A phenylalanine sits toward one end of a helical stretch of a histidine kinase from Pseudomonadota, offering a flat aromatic ring on a face that also carries a leucine and many polar and charged side chains. That face is the target here, and the binder is a nanobody. The structures and outcomes that follow are all computed predictions, and nobody has measured binding.

The target sequence is: MTPATREALDQLARELHDRAGQDLTAAILDLEFFRGQVIHEEDLSQLLAALRRTLEQVREATQTLRQLAK

The starting nanobody is: EVQLQASGGGLVQAGGSLRLSCAASGSLLRILAGAWYRQSPGKERELVAKSTLRYAYEADSVKGRFTISNDAAKNTVDLQMNSLKPEDTAVYYCNAAVYLFDSDDKDEYDVWGQGTQVTVSS

The two are predicted to dock like this:
């Protein structure tokens, strides 16, 4: 593993934790906020959008990892 | 280690206002959810308000008078208290869920601040 590849992997790990980890945790806390309640369609749509954005972040990180593995 | 500092309490006349603030100390962290509770003498602690970054709830007894806000950039969870009544007199406690950056340890859920006294005179 080259020094440049190691640095890129370290950066991806930090970005994944700092961005996707925080966003998933926030979504979990939003779901906990509504535990035992009827959720309105607008609130459900906002939660789904947040989860989709986090999924996109994970997909982008995965694509970068595949490029580094070539 | 995460610590919460509650502030903003005091003595105020009925009809007045106070702003309580709950600040997280430490580096590389963010508050993602928070709550304010209060406890009057001889009573159990009760939820006053709770929030995430997107949603807020205020208890029926304070709705329209109190507003909770979560400022992730300042790492604070604030409670704006307007139109205060003598029955709002209590010790107010904050609670938060905190996200830790650059940590393999689990996040800090259920972190509590020290109480701050609010006294509303007639």
């Amino acid at each position: 593993m080259t020094p440049a590849t190691r640095e890129a992997l370290d950066q991806l790990a930090r970005e994944l934790h700092d961005r996707a980890g925080q966003d998933l945790t926030a979504a979990i806390l939003d779901l906990e906020f509504f535990r035992g309640q009827v959720i309105h369609e607008e609130d459900l749509s906002q939660l789904l959008a947040a989860l989709r954005r986090t999924l996109e972040q994970v997909r982008e990180a995965t694509q970068t990892l595949r490029q580094l593995a070539k | 280690e995460v610590q919460l500092q509650a502030s903003g309490g005091g003595l105020v006349q009925a009809g007045g206002s106070l702003r309580l603030s709950c600040a997280a100390s430490g580096s590389l962290l963010r508050i993602l959810a928070g709550a304010w509770y209060r406890q009057s003498p001889g009573k159990e602690r009760e939820l006053v308000a709770k929030s995430t970054l997107r949603y807020a709830y205020e208890a029926d007894s304070v709705k329209g008078r109190f507003t909770i806000s979560n400022d992730a950039a300042k790492n604070t969870v604030d409670l704006q208290m307007n139109s205060l009544k003598p029955e709002d007199t209590a010790v107010y406690y904050c609670n938060a869920a905190v996200y830790l950056f650059d940590s393999d340890d689990k996040d800090e859920y259920d972190v509590w601040g020290q109480g701050t006294q609010v006294t509303v005179s007639s």

Residues are numbered sequentially along each chain, with no antibody numbering scheme. In the starting model, the binder's CDR2 gathers around that phenylalanine, Phe33, and nearby Asp30. CDR1 covers the middle of the site, where binder Leu32 lies across target Gln22, Thr25, Ala26 and Leu29, and CDR3 reaches toward target His17 and Asp18. Every swap is in the binder, and each candidate is built on the running best and compared with it.

The first candidate combines T52M, R54T and Y55L in CDR2, and it underperforms badly in silico. Binder Thr52 normally hydrogen-bonds to target Asp30, Arg54 forms a salt bridge with the same carboxylate, and Tyr55 rests against target Asp30, Phe33, Phe34, Asp43 and Leu47. The variant has no reliable placement, so there are no new contacts to read. Losing two partners of Asp30 and an aromatic ring together is a plausible cause.

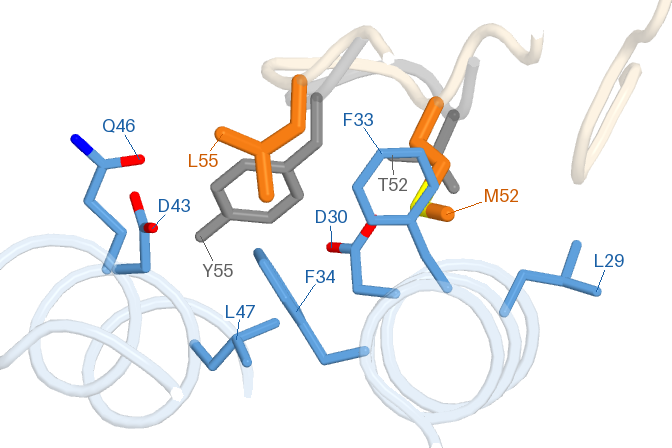
Y55L and T52M laid onto the earlier pose near target Leu29, Asp30, Phe33 and Phe34, with old side chains gray, new ones orange and target residues blue. Only one of the repeated predictions is pictured each time, with dashes for its possible hydrogen bonds; the text follows the consensus of the predictions, so the two can differ.

With T52F, R54W and Y55K, the modelled interaction gets much weaker, and again no pose can be trusted. The aromatic rings now sit where the binder had polar groups facing Asp30, while a flexible lysine replaces the ring beside the target's phenylalanines. I suspect the chemistry is mismatched on both counts.

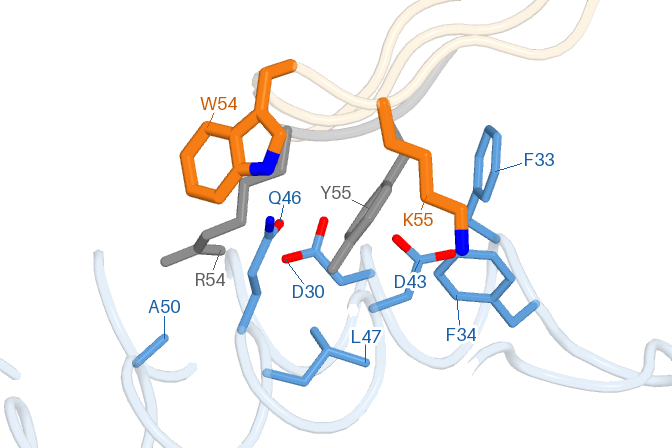
Y55K and R54W overlaid on the earlier pose, with target Asp30, Phe33, Phe34 and Asp43.

K50R, Y55F and D107A together perform about the same in silico, and the running best stays. Like the lysine, binder Arg50 lies against target Phe33 and hydrogen-bonds to its backbone. Phe55 keeps most of the tyrosine's neighbours, exchanging target Leu47 for Gln46, and CDR3 position 107 only grazes target Thr25 either way. The tyrosine's hydroxyl appears dispensable here.

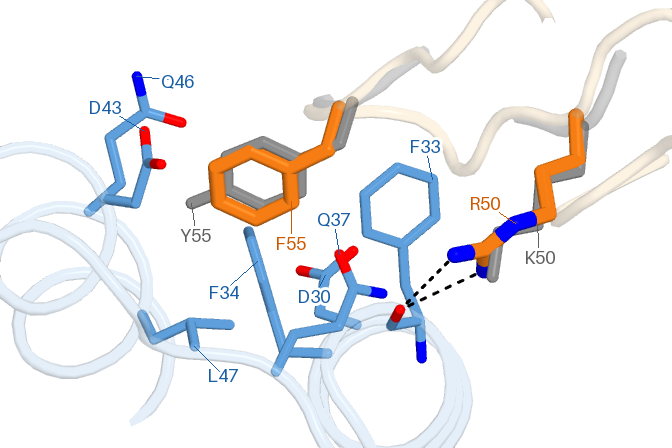
Y55F and K50R beside target Asp30, Phe33, Phe34 and Gln37.

Pairing K50E with D102S weakens the modelled interaction sharply and leaves the binder without a dependable pose. Binder Asp102, in CDR3, sits close to target Asp18, so serine might be expected to relieve repulsion. Glutamate, however, cannot donate the hydrogen bond that Lys50 gives the Phe33 backbone, which could outweigh any relief.

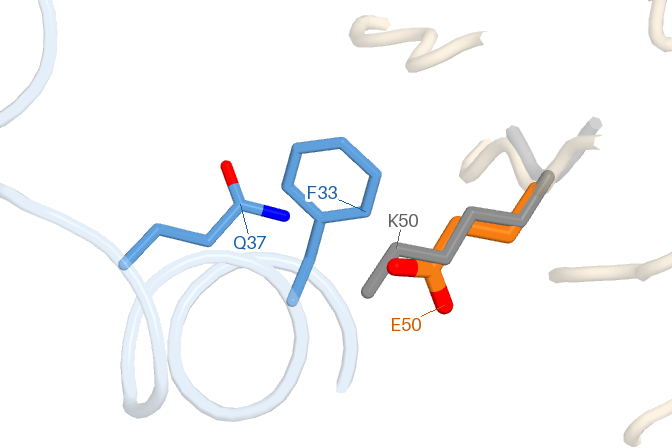
K50E next to target Phe33 and Gln37.

The candidate carrying T52I and Y99G underperforms by a wide margin in silico. Binder Tyr99, in CDR3, lies along target His17, Gly21, Gln22 and Thr25, with hydrogen bonds to His17 and to the backbone of both His17 and Gln22. Glycine gives up the whole ring, and isoleucine at 52 has no hydroxyl for Asp30. Either loss might explain why the model cannot settle on a complex.

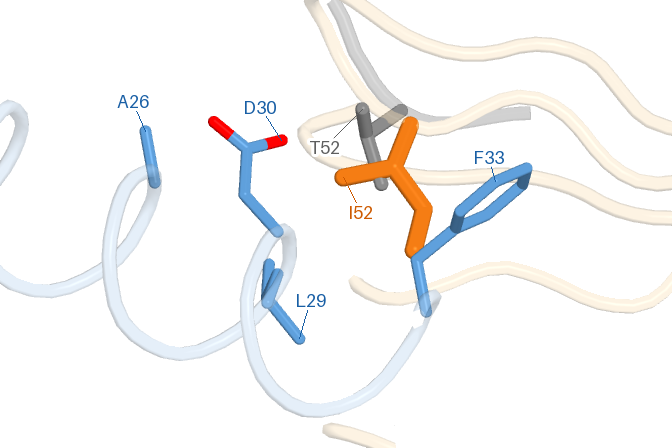
T52I superimposed on the earlier pose, among target Ala26, Leu29, Asp30 and Phe33.

Next come T52Y and A56V, and the modelled interaction is far weaker, with no credible placement. Binder Thr52 fits among target Leu29, Asp30 and Phe33, whereas Ala56 only brushes Phe33. Tyrosine does have a hydroxyl, but at the far end of a ring, so it probably cannot reproduce threonine's short reach.

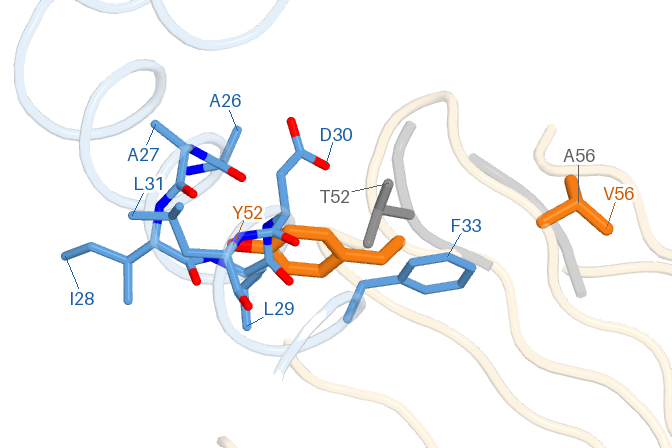
T52Y and A56V set onto the earlier pose, facing target Leu29, Asp30 and Phe33.

T52F with F101H also underperforms heavily in silico, and its pose is unresolved. Histidine puts a smaller, more polar ring where CDR3 Phe101 leans on target Asp18 and Gln22. Phenylalanine at 52 repeats a pattern of added bulk and no short hydrogen bond to Asp30, which makes it my likelier suspect.

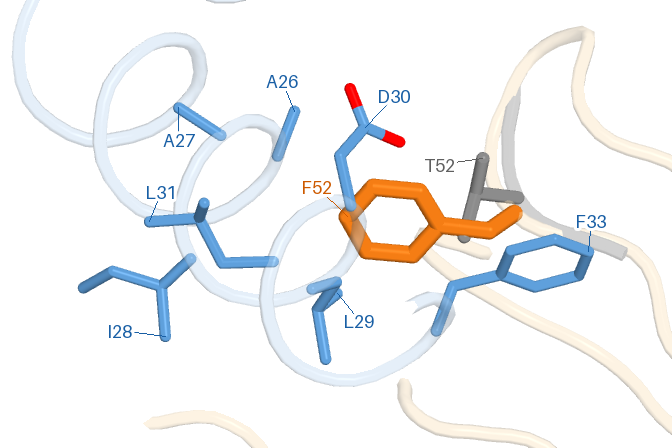
T52F placed on the earlier pose, with target Ala26, Leu29, Asp30 and Phe33.

Under K50L, Y99I and D107S, the modelled interaction weakens greatly and no clear complex emerges. Binder Asp107 has little contact to lose at this stage. The other swaps put plain hydrocarbon in place of side chains that combine packing with hydrogen bonding, Lys50 at target Phe33 and Tyr99 at His17, so greasy surface alone seems a poor substitute.

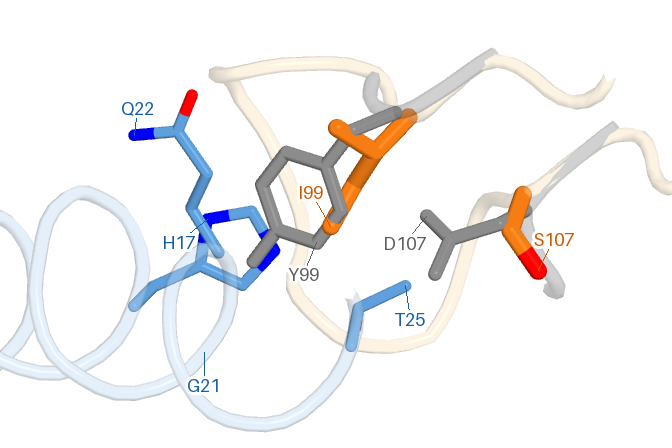
Y99I and D107S overlaid on the earlier pose beside target His17, Gly21, Gln22 and Thr25.

The swaps Y55H and A97G underperform in silico. Binder His55 still meets target Phe33 and Phe34 but no longer reaches Asp30, Asp43 or Leu47, and Gly97 in CDR3 hardly touches the Leu29 that alanine rested on. Elsewhere, binder Thr52 loses its packing against Leu29, Leu32 loses target Gln22, and Tyr99 drops its bond to the Gln22 backbone. Trimming these side chains appears to loosen the fit well beyond them.

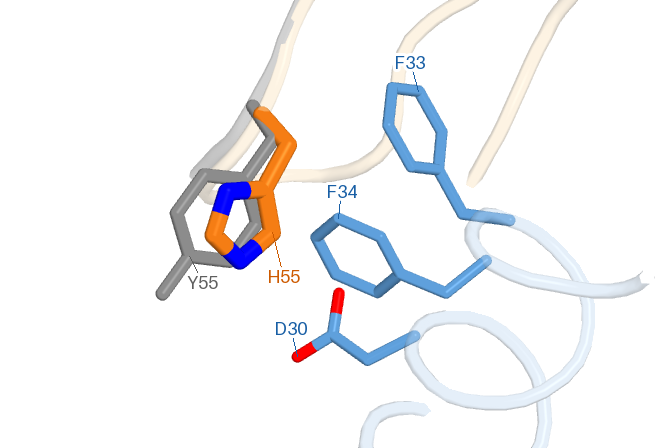
Y55H near target Asp30, Phe33 and Phe34, with the old binder laid onto the new pose.

S51P plus D102R makes the modelled interaction much weaker, with no trustworthy pose. Arginine ought to complement target Asp18, although it also brings a positive charge near target Arg14. Binder Ser51 scarcely contacts Phe33, but it lies between Lys50 and Thr52, and proline could distort the backbone that presents them.

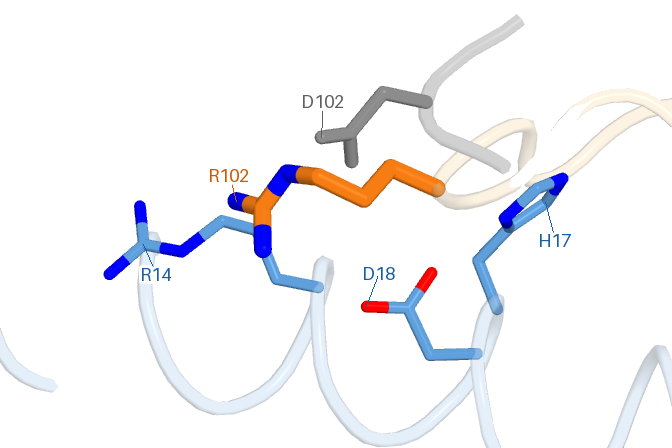
D102R superimposed on the earlier pose near target Arg14, His17 and Asp18.

Combining Y55N, A56I and Y99Q gives a candidate that underperforms severely in silico and cannot be placed with confidence. Both interface tyrosines become amides, and a branched side chain replaces the alanine at the edge of target Phe33. Amides can hydrogen-bond, but they lack the broad surfaces that Tyr55 lays against the phenylalanines and Tyr99 against the helix at Gly21.

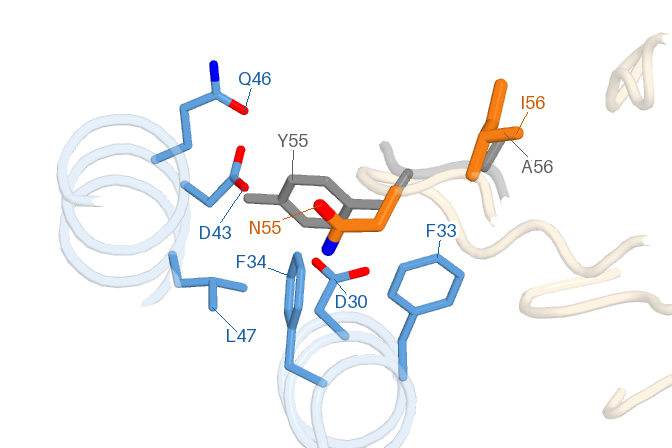
Y55N and A56I set onto the earlier pose, with target Asp30, Phe33, Phe34 and Leu47.

For A33L, R54K and F101V, the modelled interaction gets weaker. Binder Lys54 keeps the positive charge but loses the salt bridge to target Asp30, and Val101 retains Asp18 while letting go of Gln22. In CDR1, binder Leu33 makes less contact with target Leu29 than alanine did. Binder Thr52 and Ala97 also come away from Leu29, and Tyr109 from Thr25, as though the larger side chain props the surfaces apart.

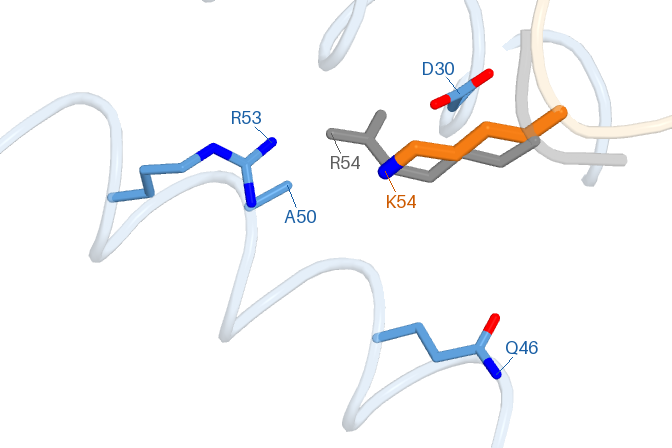
R54K with target Asp30, Gln46, Ala50 and Arg53.

The candidate with Y57K and D104P outperforms in silico and becomes the running best. Binder Lys57, in CDR2, lies against target Phe33 as the tyrosine did. In CDR3, Asp104 had no steady contact, whereas Pro104 rests on target His17, and the unchanged Asp107 gains a salt bridge to target Arg59. Proline may steady the loop in a useful shape, though its effect is not separated from the lysine's.

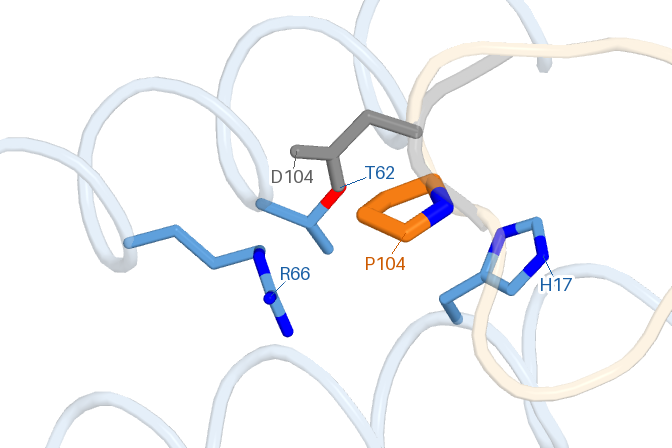
D104P beside target His17, Thr62 and Arg66, with the old binder laid onto the new pose.

Adding S51F and T52Y to that design weakens the modelled interaction drastically, and the pose is no longer dependable. Two large rings replace a serine that skims target Phe33 and the threonine bonded to Asp30. Crowding against the helix and the loss of that bond are reasonable guesses at the cause.

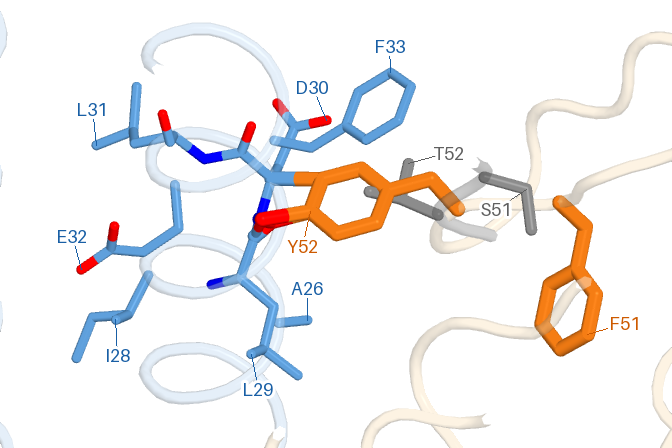
T52Y and S51F with target Ala26, Leu29, Asp30 and Phe33.

With A33S, F101I and S103E, the modelled interaction gets stronger, and all three swaps are carried forward. Binder Glu103, in CDR3, hydrogen-bonds through its backbone to target His17, which serine only brushed. Otherwise the contacts thin out: binder Ser33 just grazes target Leu29, Ile101 just grazes Asp18 and Gln22, and binder Arg30 stops packing against Gln22. Binder Asp102 also turns up near the like-charged Asp18 again. The new bond may help, but the contacts do not fully explain the gain.

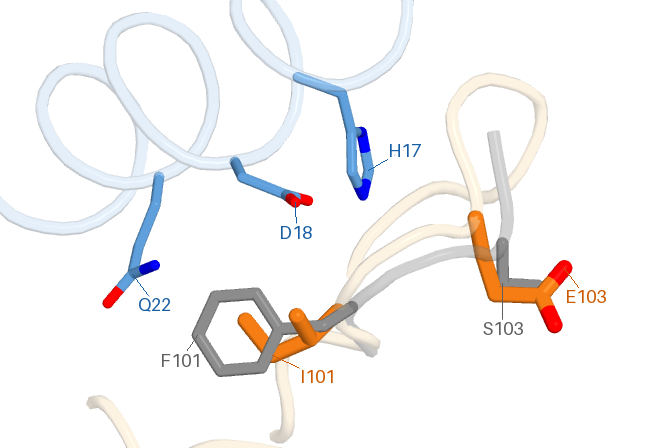
F101I and S103E near target His17, Asp18 and Gln22, with the old binder laid onto the new pose.

Y55R together with D102Y underperforms the running best in silico. Binder Arg55 keeps target Phe33 and Phe34 but gives up Asp30, Asp43 and the hydrogen bond that Tyr55 now makes to Gln46. Binder Asp102 by this point packs against target Arg14 and forms a salt bridge with it. Tyrosine loses both while keeping a backbone hydrogen bond to Asp18, so an acid that looks misplaced beside Asp18 may be earning its place through Arg14.

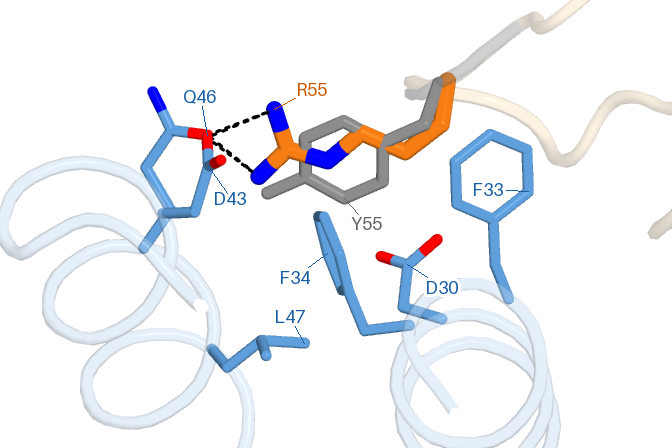
Y55R among target Asp30, Phe33, Phe34, Asp43 and Gln46.

When S33D and S51T go in, the modelled interaction becomes far weaker and no reliable pose remains. Both binder serines make only glancing contact, 33 with target Leu29 and 51 with Phe33. A carboxylate beside a leucine is probably costly to bury, and branching at 51 might disturb CDR2.

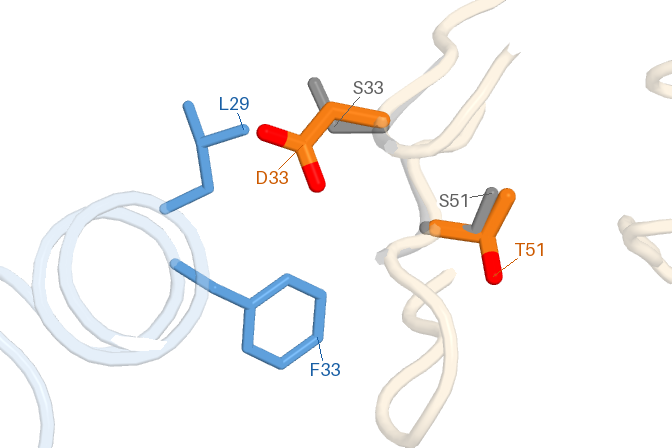
S33D and S51T overlaid on the earlier pose near target Leu29 and Phe33.

The CDR2 pair L53T and A56S outperforms in silico, and both swaps are kept. Binder Thr53 lightly touches target Asp30, where leucine had no steady contact, and Ser56 skims Phe33 as alanine did. The clearer gains lie elsewhere: binder Arg54 packs against Asp30, Lys57 hydrogen-bonds to target Gln37, and the Pro104 backbone bonds to target Gln63. The small polar residues may let the whole binder seat a little differently.

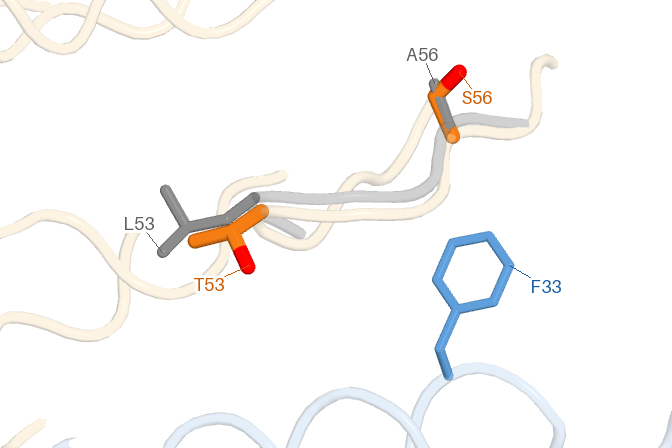
A56S and L53T near target Phe33, with the old binder laid onto the new pose.

That candidate is the best overall, carrying A33S, L53T, A56S, Y57K, F101I, S103E and D104P. It far outperforms the starting nanobody in silico, although the predicted interface is only moderately confident.

Its sequence is: EVQLQASGGGLVQAGGSLRLSCAASGSLLRILSGAWYRQSPGKERELVAKSTTRYSKEADSVKGRFTISNDAAKNTVDLQMNSLKPEDTAVYYCNAAVYLIDEPDKDEYDVWGQGTQVTVSS

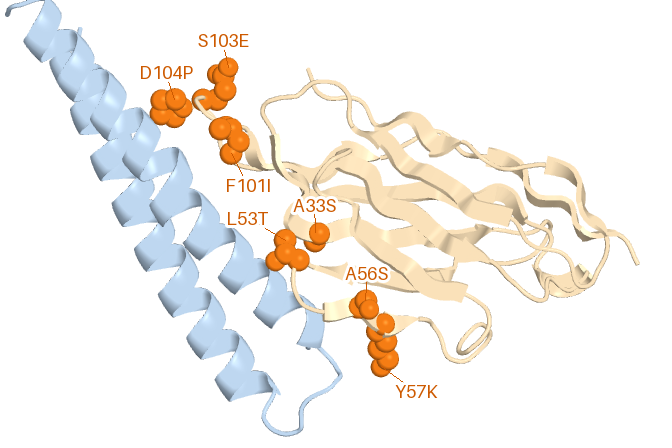
The whole final complex, with the target pale blue, the binder pale orange and the side chains that differ from the start shown as orange spheres.

Because the swaps always come in groups, what this target wants is an inference from recurring patterns. Around target Asp30 and Phe33, the predictions favor a long, positive hydrogen-bond donor at binder position 50, a small hydroxyl-bearing threonine at 52, arginine at 54 and a six-membered aromatic ring at 55, with lysine at 57 reaching Gln37. In the middle, they favor keeping binder Leu32 across the helix, small uncharged residues at 33 and 97 beside target Leu29, and Tyr99 for both its ring and its hydrogen bonds around His17 and Gln22. At the far end, they favor a CDR3 with proline at 104 and acids facing the target's arginines: Asp102 against Arg14, Asp105 bridging to Arg66, and Asp107 and Glu108 bridging to Arg59.

The predictions argue against bulk at binder position 52, an acid or plain hydrocarbon at 50, and stripping the ring from 55 or 99. Replacing Ser51 or Asp102, or putting a branched hydrophobe at 56, also appears only in candidates that lose ground. The modelled gains all come with the core of Lys50, Thr52, Tyr55 and Tyr99 intact and the residues around it adjusted.